Designing an antibody Fv against the molybdopterin synthase sulfur carrier subunit

Target, the molybdopterin synthase sulfur carrier subunit: MIKVLFFAQTRELIGQDELELESTFDSVEALRAALAERGDKWALALDSGKLLAAVNQSIVPLNTALNEGDEVAFFPPVTGG

Starting Fv: VH: QVQLVQSGAEVKKPGASVKVSCKGSGYDFKYVKTHWVRQAPGQRLEWIGEIGDKYGETKYNQKFKGRVTLTVDISASTAYMELSSLRSEDTAVYYCARIYIFELHFIWGQGTLVTVSS VL: DVVMTQSPLSLPVTPGEPASISCRSSQSVLLDGGYNFLNWYLQKPGQSPQLLIYGADIRASGVPDRFSGSGSGTDFTLKISRVEAEDVGVYYCMQHLHIPLTFGQGTKVEIK

A model of the two together, with the target as the first chain:
Amino acid sequence: MIKVLFFAQTRELIGQDELELESTFDSVEALRAALAERGDKWALALDSGKLLAAVNQSIVPLNTALNEGDEVAFFPPVTGG
Amino acid sequence: QVQLVQSGAEVKKPGASVKVSCKGSGYDFKYVKTHWVRQAPGQRLEWIGEIGDKYGETKYNQKFKGRVTLTVDISASTAYMELSSLRSEDTAVYYCARIYIFELHFIWGQGTLVTVSS
Amino acid sequence: DVVMTQSPLSLPVTPGEPASISCRSSQSVLLDGGYNFLNWYLQKPGQSPQLLIYGADIRASGVPDRFSGSGSGTDFTLKISRVEAEDVGVYYCMQHLHIPLTFGQGTKVEIK
């Protein structure tokens, strides 16, 4: 299982705070791409050119490998408002 | 309002230890990291280390390896920095700074002056 | 360690005139997704650092629009379009992509 968190504009577009999934993704990018295919709002929220990700509370590149039990967050880089 | 309040000024002798506290108020932030930074008189700011509040994971500036210990008490919303084997060069203002991981900027405490003199 | 180099280190200015401060990093602070992990702070005497700019070019809440940041990767600039008396203090750039986090030397801005 992995836990996925959504913040700021990403959360607003998707309409939920979090999601739990079976751990079948090799990387953060594989997860992002799979979630983006869920619908138009998902694609918009997760396909921006300025999307950031964190794994276990550390900001990481999108090609970062995922492991069982990981917590992944997606958020836009413009926050604090 | 979010505020970080640090413990008061300390005067120590060389070889002693100091423990500075940093208490948060006005927030119920999840996923917070606490950073510690110091500034010696006339010097630039220097990063000491960080600690995550959920699991207590630490990263230290290698300059301080073996002399610094960071801890948190989540129930008290308080972070601690302990620096041992103090030298006169450790005289500085010590700041805590907290970041909600996804906000990309820091909220700073007021600073704690630690003076090391014989 | 990533070295942050500011220029100038001392900047006397006449009130109402512009000021410009340069910051260079020894390694890129740009991550995938186009975000620069570069903050600008103002430290007034006896105070903790005050955030002015984050992400190289985003003004923090409550910061006057006379402050602007620019640059990407390794070269960054903070500009003050019209310096006011309250803008005096030491300005620092800071990178927070690479461990350890590192700060520039500081630029002391003062009224001449």

The site combined a largely nonpolar strand surface (target Leu5, Phe7, Leu52, Ala73 and Phe75, along with the charged Glu71) with loop residues including Gln57, Ile59, Pro61 and Pro77. In the starting design, CDR-H1 lay against Gln57, CDR-H3 covered much of the strand surface, and CDR-L1 reached Leu52, Ile59, Pro61 and Pro77.

Binder residues are labelled heavy or light, and numbering is sequential along each chain. Every structure and binding effect here was predicted by computation, and none was measured. Each variant was made from, and compared with, the best design up to that point, called the template.

1. Heavy Lys30 to Asp and heavy Lys33 to Tyr together gave higher predicted affinity. The tyrosine, like the lysine before it, rested on target Gln57 and hydrogen-bonded to its backbone, although a bond to target Ser58 was lost. Heavy Asp30 only grazed Gln57, where the lysine had made no lasting contact. Heavy Tyr31 gained hydrogen bonds to target Gln57 and Glu71, and heavy Ile101 met target Ile59. Neither mutation could be credited alone, and both entered the template.

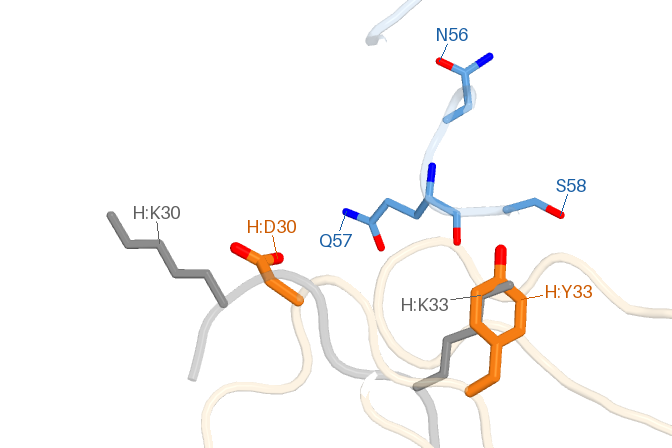
Heavy Lys30 to Asp and Lys33 to Tyr, with old side chains gray, new ones orange, and target Asn56, Gln57 and Ser58 blue. The close-ups each come from a single predicted structure, whose polar contacts are dashed; the text follows the consensus of the predictions, so the two can differ.

2. Heavy Tyr31 to Asp with heavy Leu104 to Val was predicted to be severely damaging. The tyrosine had engaged target Leu5, Gln57 and Glu71, and the leucine had covered target Leu52 and Pro77. The variant could not be placed reliably on the target. Repulsion from Glu71 and reduced nonpolar coverage were both plausible causes.

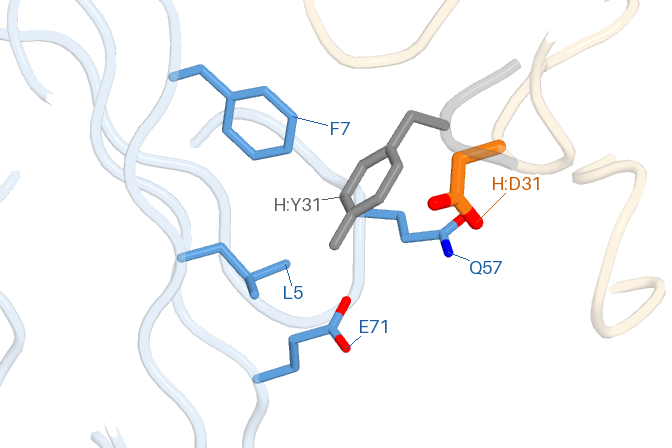
Heavy Tyr31 to Asp, laid onto the template's pose, beside target Leu5, Phe7, Gln57 and Glu71.

3. Heavy Tyr100 to Leu, in CDR-H3, was far inferior by the score. No dependable binding arrangement emerged. The tyrosine had merely brushed target Phe7, so its direct contacts did not explain so large a loss.

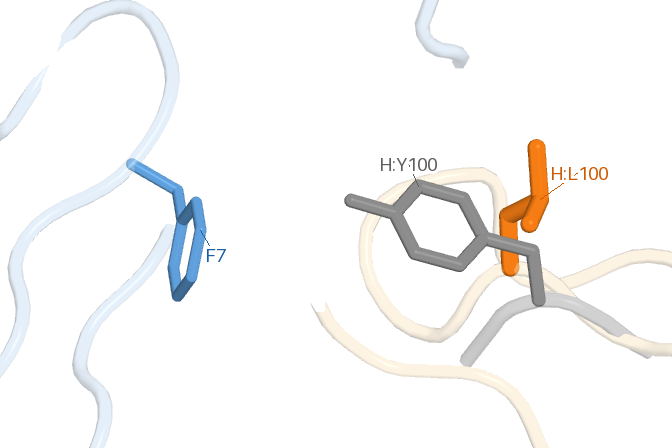
Heavy Tyr100 to Leu near target Phe7.

4. With heavy Tyr33 to Thr, the Fv was expected to be a weaker binder. Its position on the target became uncertain. Both lysine and tyrosine had reached the backbone of target Gln57 from here, which suggested that threonine was too short for the job.

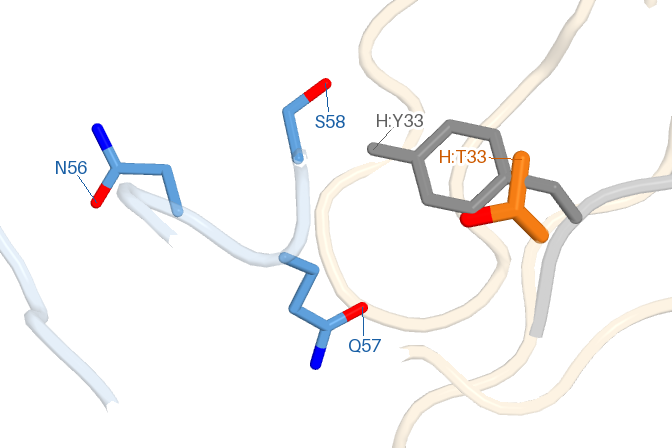
Heavy Tyr33 to Thr near target Asn56, Gln57 and Ser58.

5. Light Gly34 to Val was predicted to be highly advantageous. This CDR-L1 glycine had scarcely reached target Gly49, whereas valine nestled against Gly49, Lys50, Leu52 and Pro77, probably filling a vacant, partly nonpolar space. Heavy Asp30 gained a hydrogen bond to target Gln57, heavy Tyr31 reached target Ala73, and light Asp32 met target Pro61. In exchange, heavy Ile101 left target Gln57 and light Phe37 left target Leu52. The variant became the template.

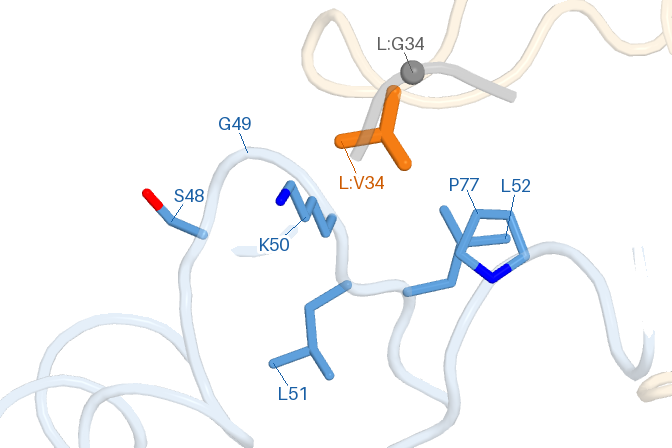
Light Gly34 to Val among target Gly49, Lys50, Leu52 and Pro77.

6. Light Phe37 to His lowered predicted affinity. Both rings lay against target Ile59, so the contact itself survived. The smaller, more polar imidazole was presumably a poorer partner for that hydrocarbon side chain.

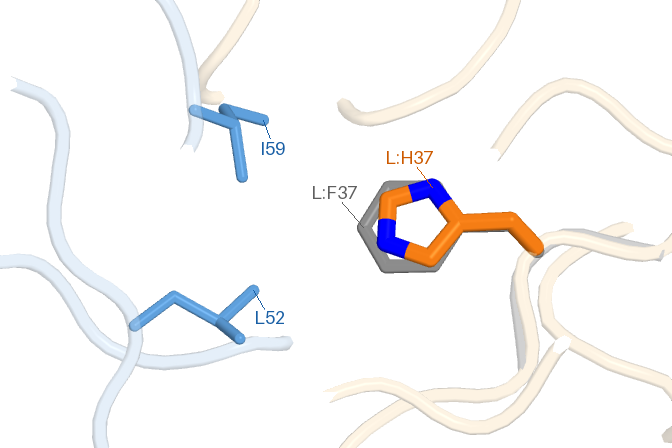
Light Phe37 to His near target Leu52 and Ile59.

7. Light Phe37 to Pro was expected to give a much weaker binder. The ring that had met target Ile59 was gone, and the complex could not be modelled with confidence. Proline lacks both phenylalanine's reach and a backbone NH, so it may also have distorted CDR-L1.

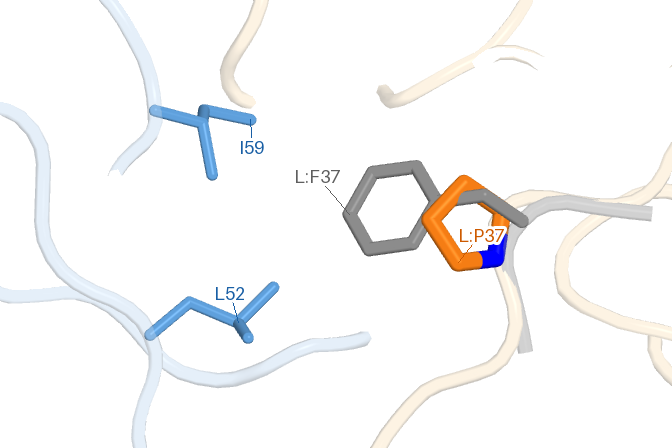
Light Phe37 to Pro near target Leu52 and Ile59.

8. After light Leu31 to Val, predicted affinity was far lower. Leucine had spanned target Leu52 and Pro61, but valine held only Leu52. Heavy Asp30 and the backbone of heavy Tyr31 lost their hydrogen bonds to target Gln57, and that tyrosine traded target Ala73 for Phe7, while heavy Ile101 regained Gln57. Shortening one light-chain residue apparently altered how the whole Fv sat.

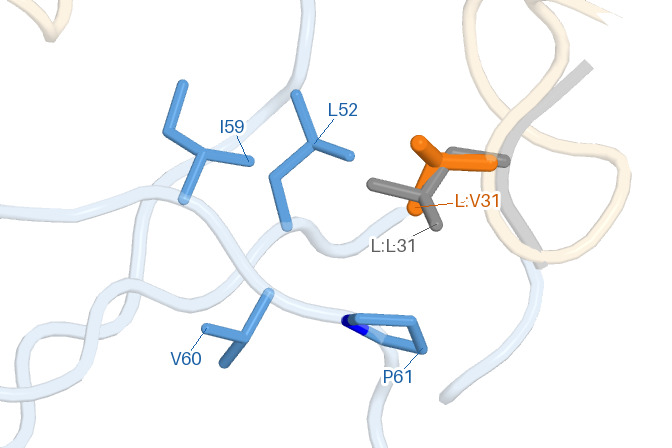
Light Leu31 to Val beside target Leu52, Ile59, Val60 and Pro61.

9. Heavy Tyr100 to Leu with heavy Phe102 to Val was predicted to be tolerated, about level with the template, which was kept. The leucine made no lasting contact. The valine retained target Phe7 and Phe75 but not Ala73, while heavy Tyr31 picked up Phe7 and heavy Ile101 met target Gln57. Since the same leucine alone had been very costly in variant 3, valine seemed to compensate for it, though the contacts did not establish how. The effect of a mutation can depend on its neighbours.

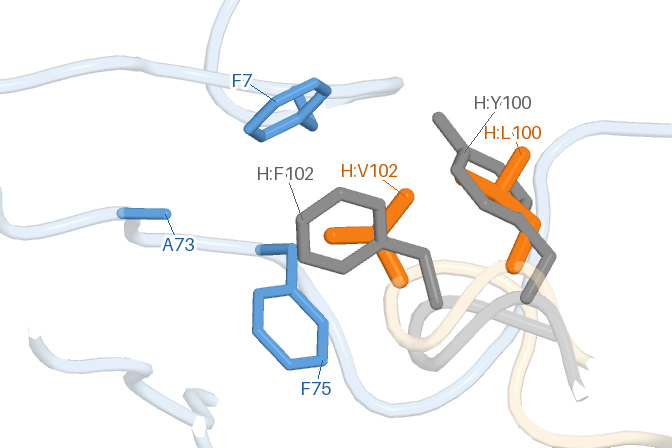
Heavy Tyr100 to Leu and Phe102 to Val near target Phe7, Ala73 and Phe75.

10. Heavy Tyr31 to Gly with light Phe37 to Leu was greatly inferior by the score. No trustworthy pose was found. Glycine removed the side chain that had engaged target Leu5, Gln57, Glu71 and Ala73, while leucine replaced the ring on target Ile59. Their shares of the loss could not be separated.

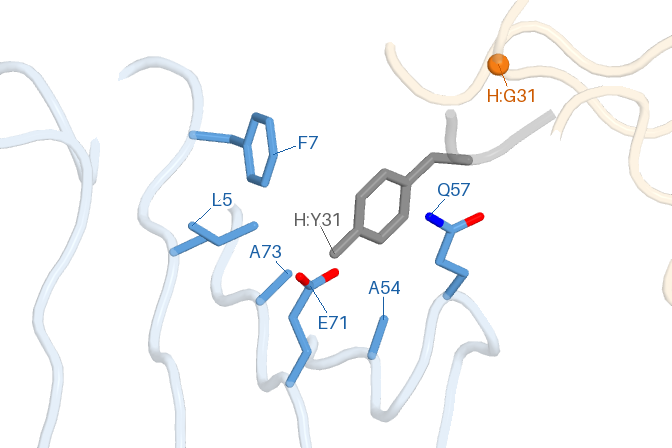
Heavy Tyr31 to Gly, laid onto the template's pose, beside target Leu5, Gln57, Glu71 and Ala73.

11. Light Asp32 to Ile with light Val34 to Gln sharply lowered predicted affinity. Aspartate had rested on target Pro61 and Leu62 and hydrogen-bonded to the Leu62 backbone. Isoleucine, whose side chain cannot form that bond, only skimmed Pro61. Glutamine bonded to the backbone of target Leu51 and kept Leu52, but gave up Gly49, Lys50 and Pro77. Heavy Asp30 also lost its bond to target Gln57. The new hydrogen bond evidently did not repay these losses.

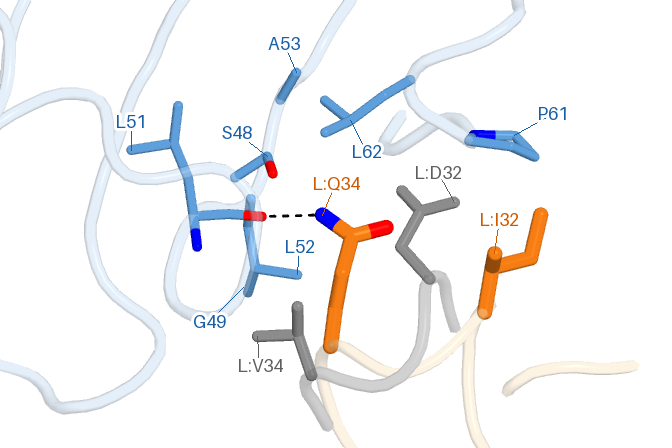
Light Asp32 to Ile and Val34 to Gln near target Gly49, Leu51, Leu52, Pro61 and Leu62.

12. Heavy Ile101 to Ala was predicted to be very damaging. Isoleucine had leaned on target Ile59, whereas alanine held no steady contact. As in variant 8, heavy Asp30 and Tyr31 lost hydrogen bonds to target Gln57, and the tyrosine exchanged target Ala73 for Phe7. Nonpolar bulk here probably helped to seat CDR-H1 as well.

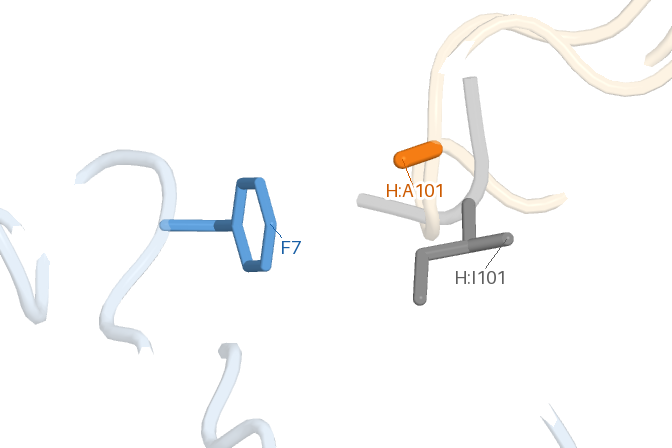
Heavy Ile101 to Ala near target Phe7, with the template laid onto the variant's pose.

13. Heavy Phe102 to Tyr with light Tyr35 to Asp was expected to yield a far weaker binder. Its placement was unresolved. The phenylalanine had sat on target Phe7, Ala73 and Phe75, and light Tyr35 on target Leu52 and Pro77. Each mutation brought added polarity to a nonpolar patch, so either or both could have been responsible.

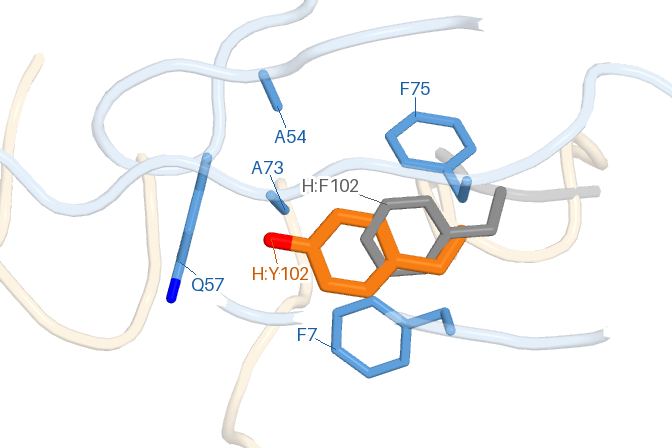
Heavy Phe102 to Tyr among target Phe7, Ala54, Gln57, Ala73 and Phe75.

14. Heavy Phe29 to Leu left predicted affinity essentially unchanged. Neither residue at this CDR-H1 position made lasting contact with the target. Heavy Asp30 and Tyr55 settled against target Gln57 without evident benefit, and the mutation was not carried forward.

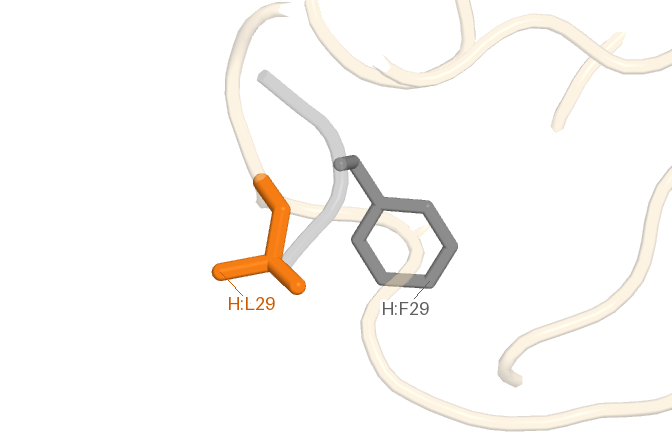
Heavy Phe29 to Leu, with no target residue close enough to be drawn.

15. With heavy Tyr31 to Gln and light Leu31 to Val, predicted affinity was much lower. No convincing complex was obtained. Glutamine can form hydrogen bonds but has no ring to lay on target Leu5 and Ala73. However, the valine had already been very costly in variant 8, so this result said little about glutamine itself.

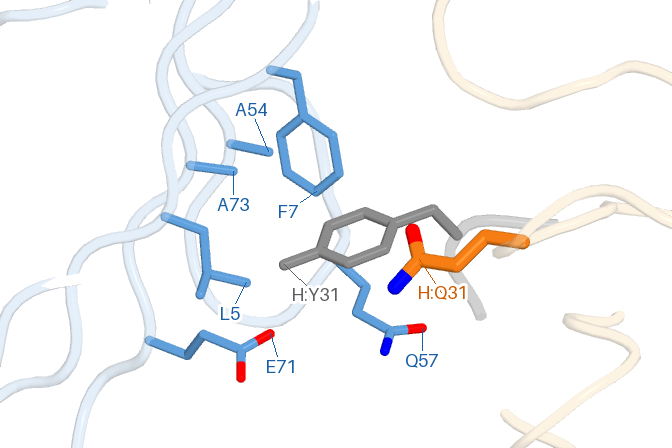
Heavy Tyr31 to Gln, laid onto the template's pose, beside target Leu5, Gln57, Glu71 and Ala73.

16. Heavy Gly52 to Asn was superior by the score. This CDR-H2 glycine had made no steady contact, but asparagine hydrogen-bonded to target Gln57, and heavy Tyr55 closed against the same residue. An amide can both donate and accept hydrogen bonds, which probably suited a glutamine partner. The mutation joined the template.

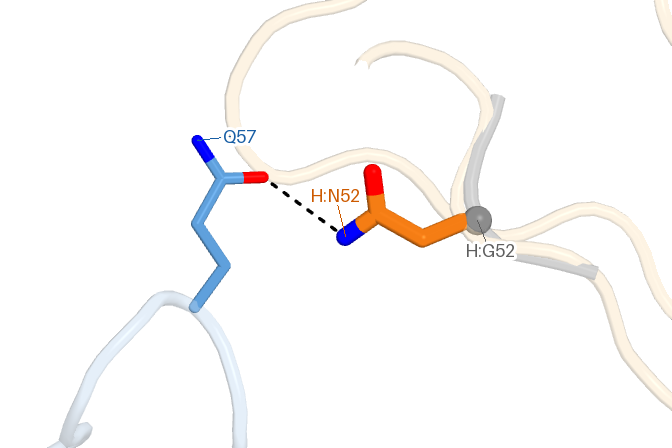
Heavy Gly52 to Asn beside target Gln57.

17. Heavy Tyr31 to Leu was predicted to be strongly damaging. Leucine still touched target Phe7 and Gln57, but lost Leu5, Ala73 and the hydrogen bonds to Gln57 and Glu71. Heavy Leu104 also parted from target Phe75. This variant isolated heavy position 31 and suggested that nonpolar bulk could not replace tyrosine's ring and hydroxyl.

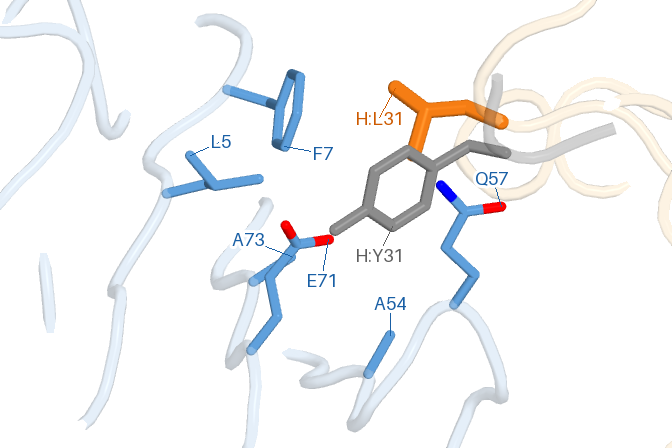
Heavy Tyr31 to Leu among target Leu5, Phe7, Gln57, Glu71 and Ala73.

The best design was variant 16, which carried heavy Lys30 to Asp, heavy Lys33 to Tyr, heavy Gly52 to Asn and light Gly34 to Val. It was expected to be a much stronger binder than the starting Fv, and its interface was modelled with confidence.

Final Fv: VH: QVQLVQSGAEVKKPGASVKVSCKGSGYDFDYVYTHWVRQAPGQRLEWIGEINDKYGETKYNQKFKGRVTLTVDISASTAYMELSSLRSEDTAVYYCARIYIFELHFIWGQGTLVTVSS VL: DVVMTQSPLSLPVTPGEPASISCRSSQSVLLDGVYNFLNWYLQKPGQSPQLLIYGADIRASGVPDRFSGSGSGTDFTLKISRVEAEDVGVYYCMQHLHIPLTFGQGTKVEIK

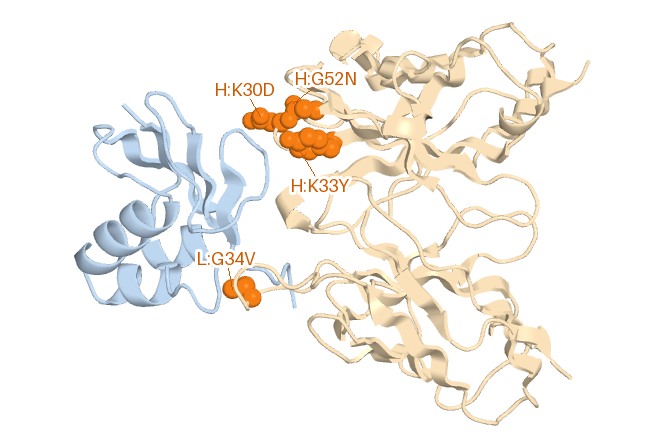
The whole final complex, with the target pale blue, the binder pale orange and the side chains that differ from the start as orange spheres.

Against this target, the predictions favored surrounding Gln57 with hydrogen-bond partners: heavy Asp30, Tyr33 and Asn52, and the backbone of heavy Tyr31. At heavy 31 they preferred tyrosine, whose ring covered the target's strands while its hydroxyl could reach Glu71.

Elsewhere they favored nonpolar side chains with enough reach: light Val34 by target Leu52 and Pro77, light Leu31 on target Pro61, and heavy Ile101 and aromatic light Phe37 on target Ile59. Heavy Phe102, heavy Leu104 and light Tyr35 covered the target's Phe7, Leu52, Phe75 and Pro77 surface, and light Asp32 bonded to the backbone of target Leu62, though none of these binder residues was mutated alone.

The predictions argued against shortening heavy Tyr31, Tyr33 or Ile101 or light Leu31, and against histidine or proline at light 37. They also disfavored leucine at heavy 100 unless valine accompanied it at heavy 102, a reminder that a residue with little direct contact can still matter.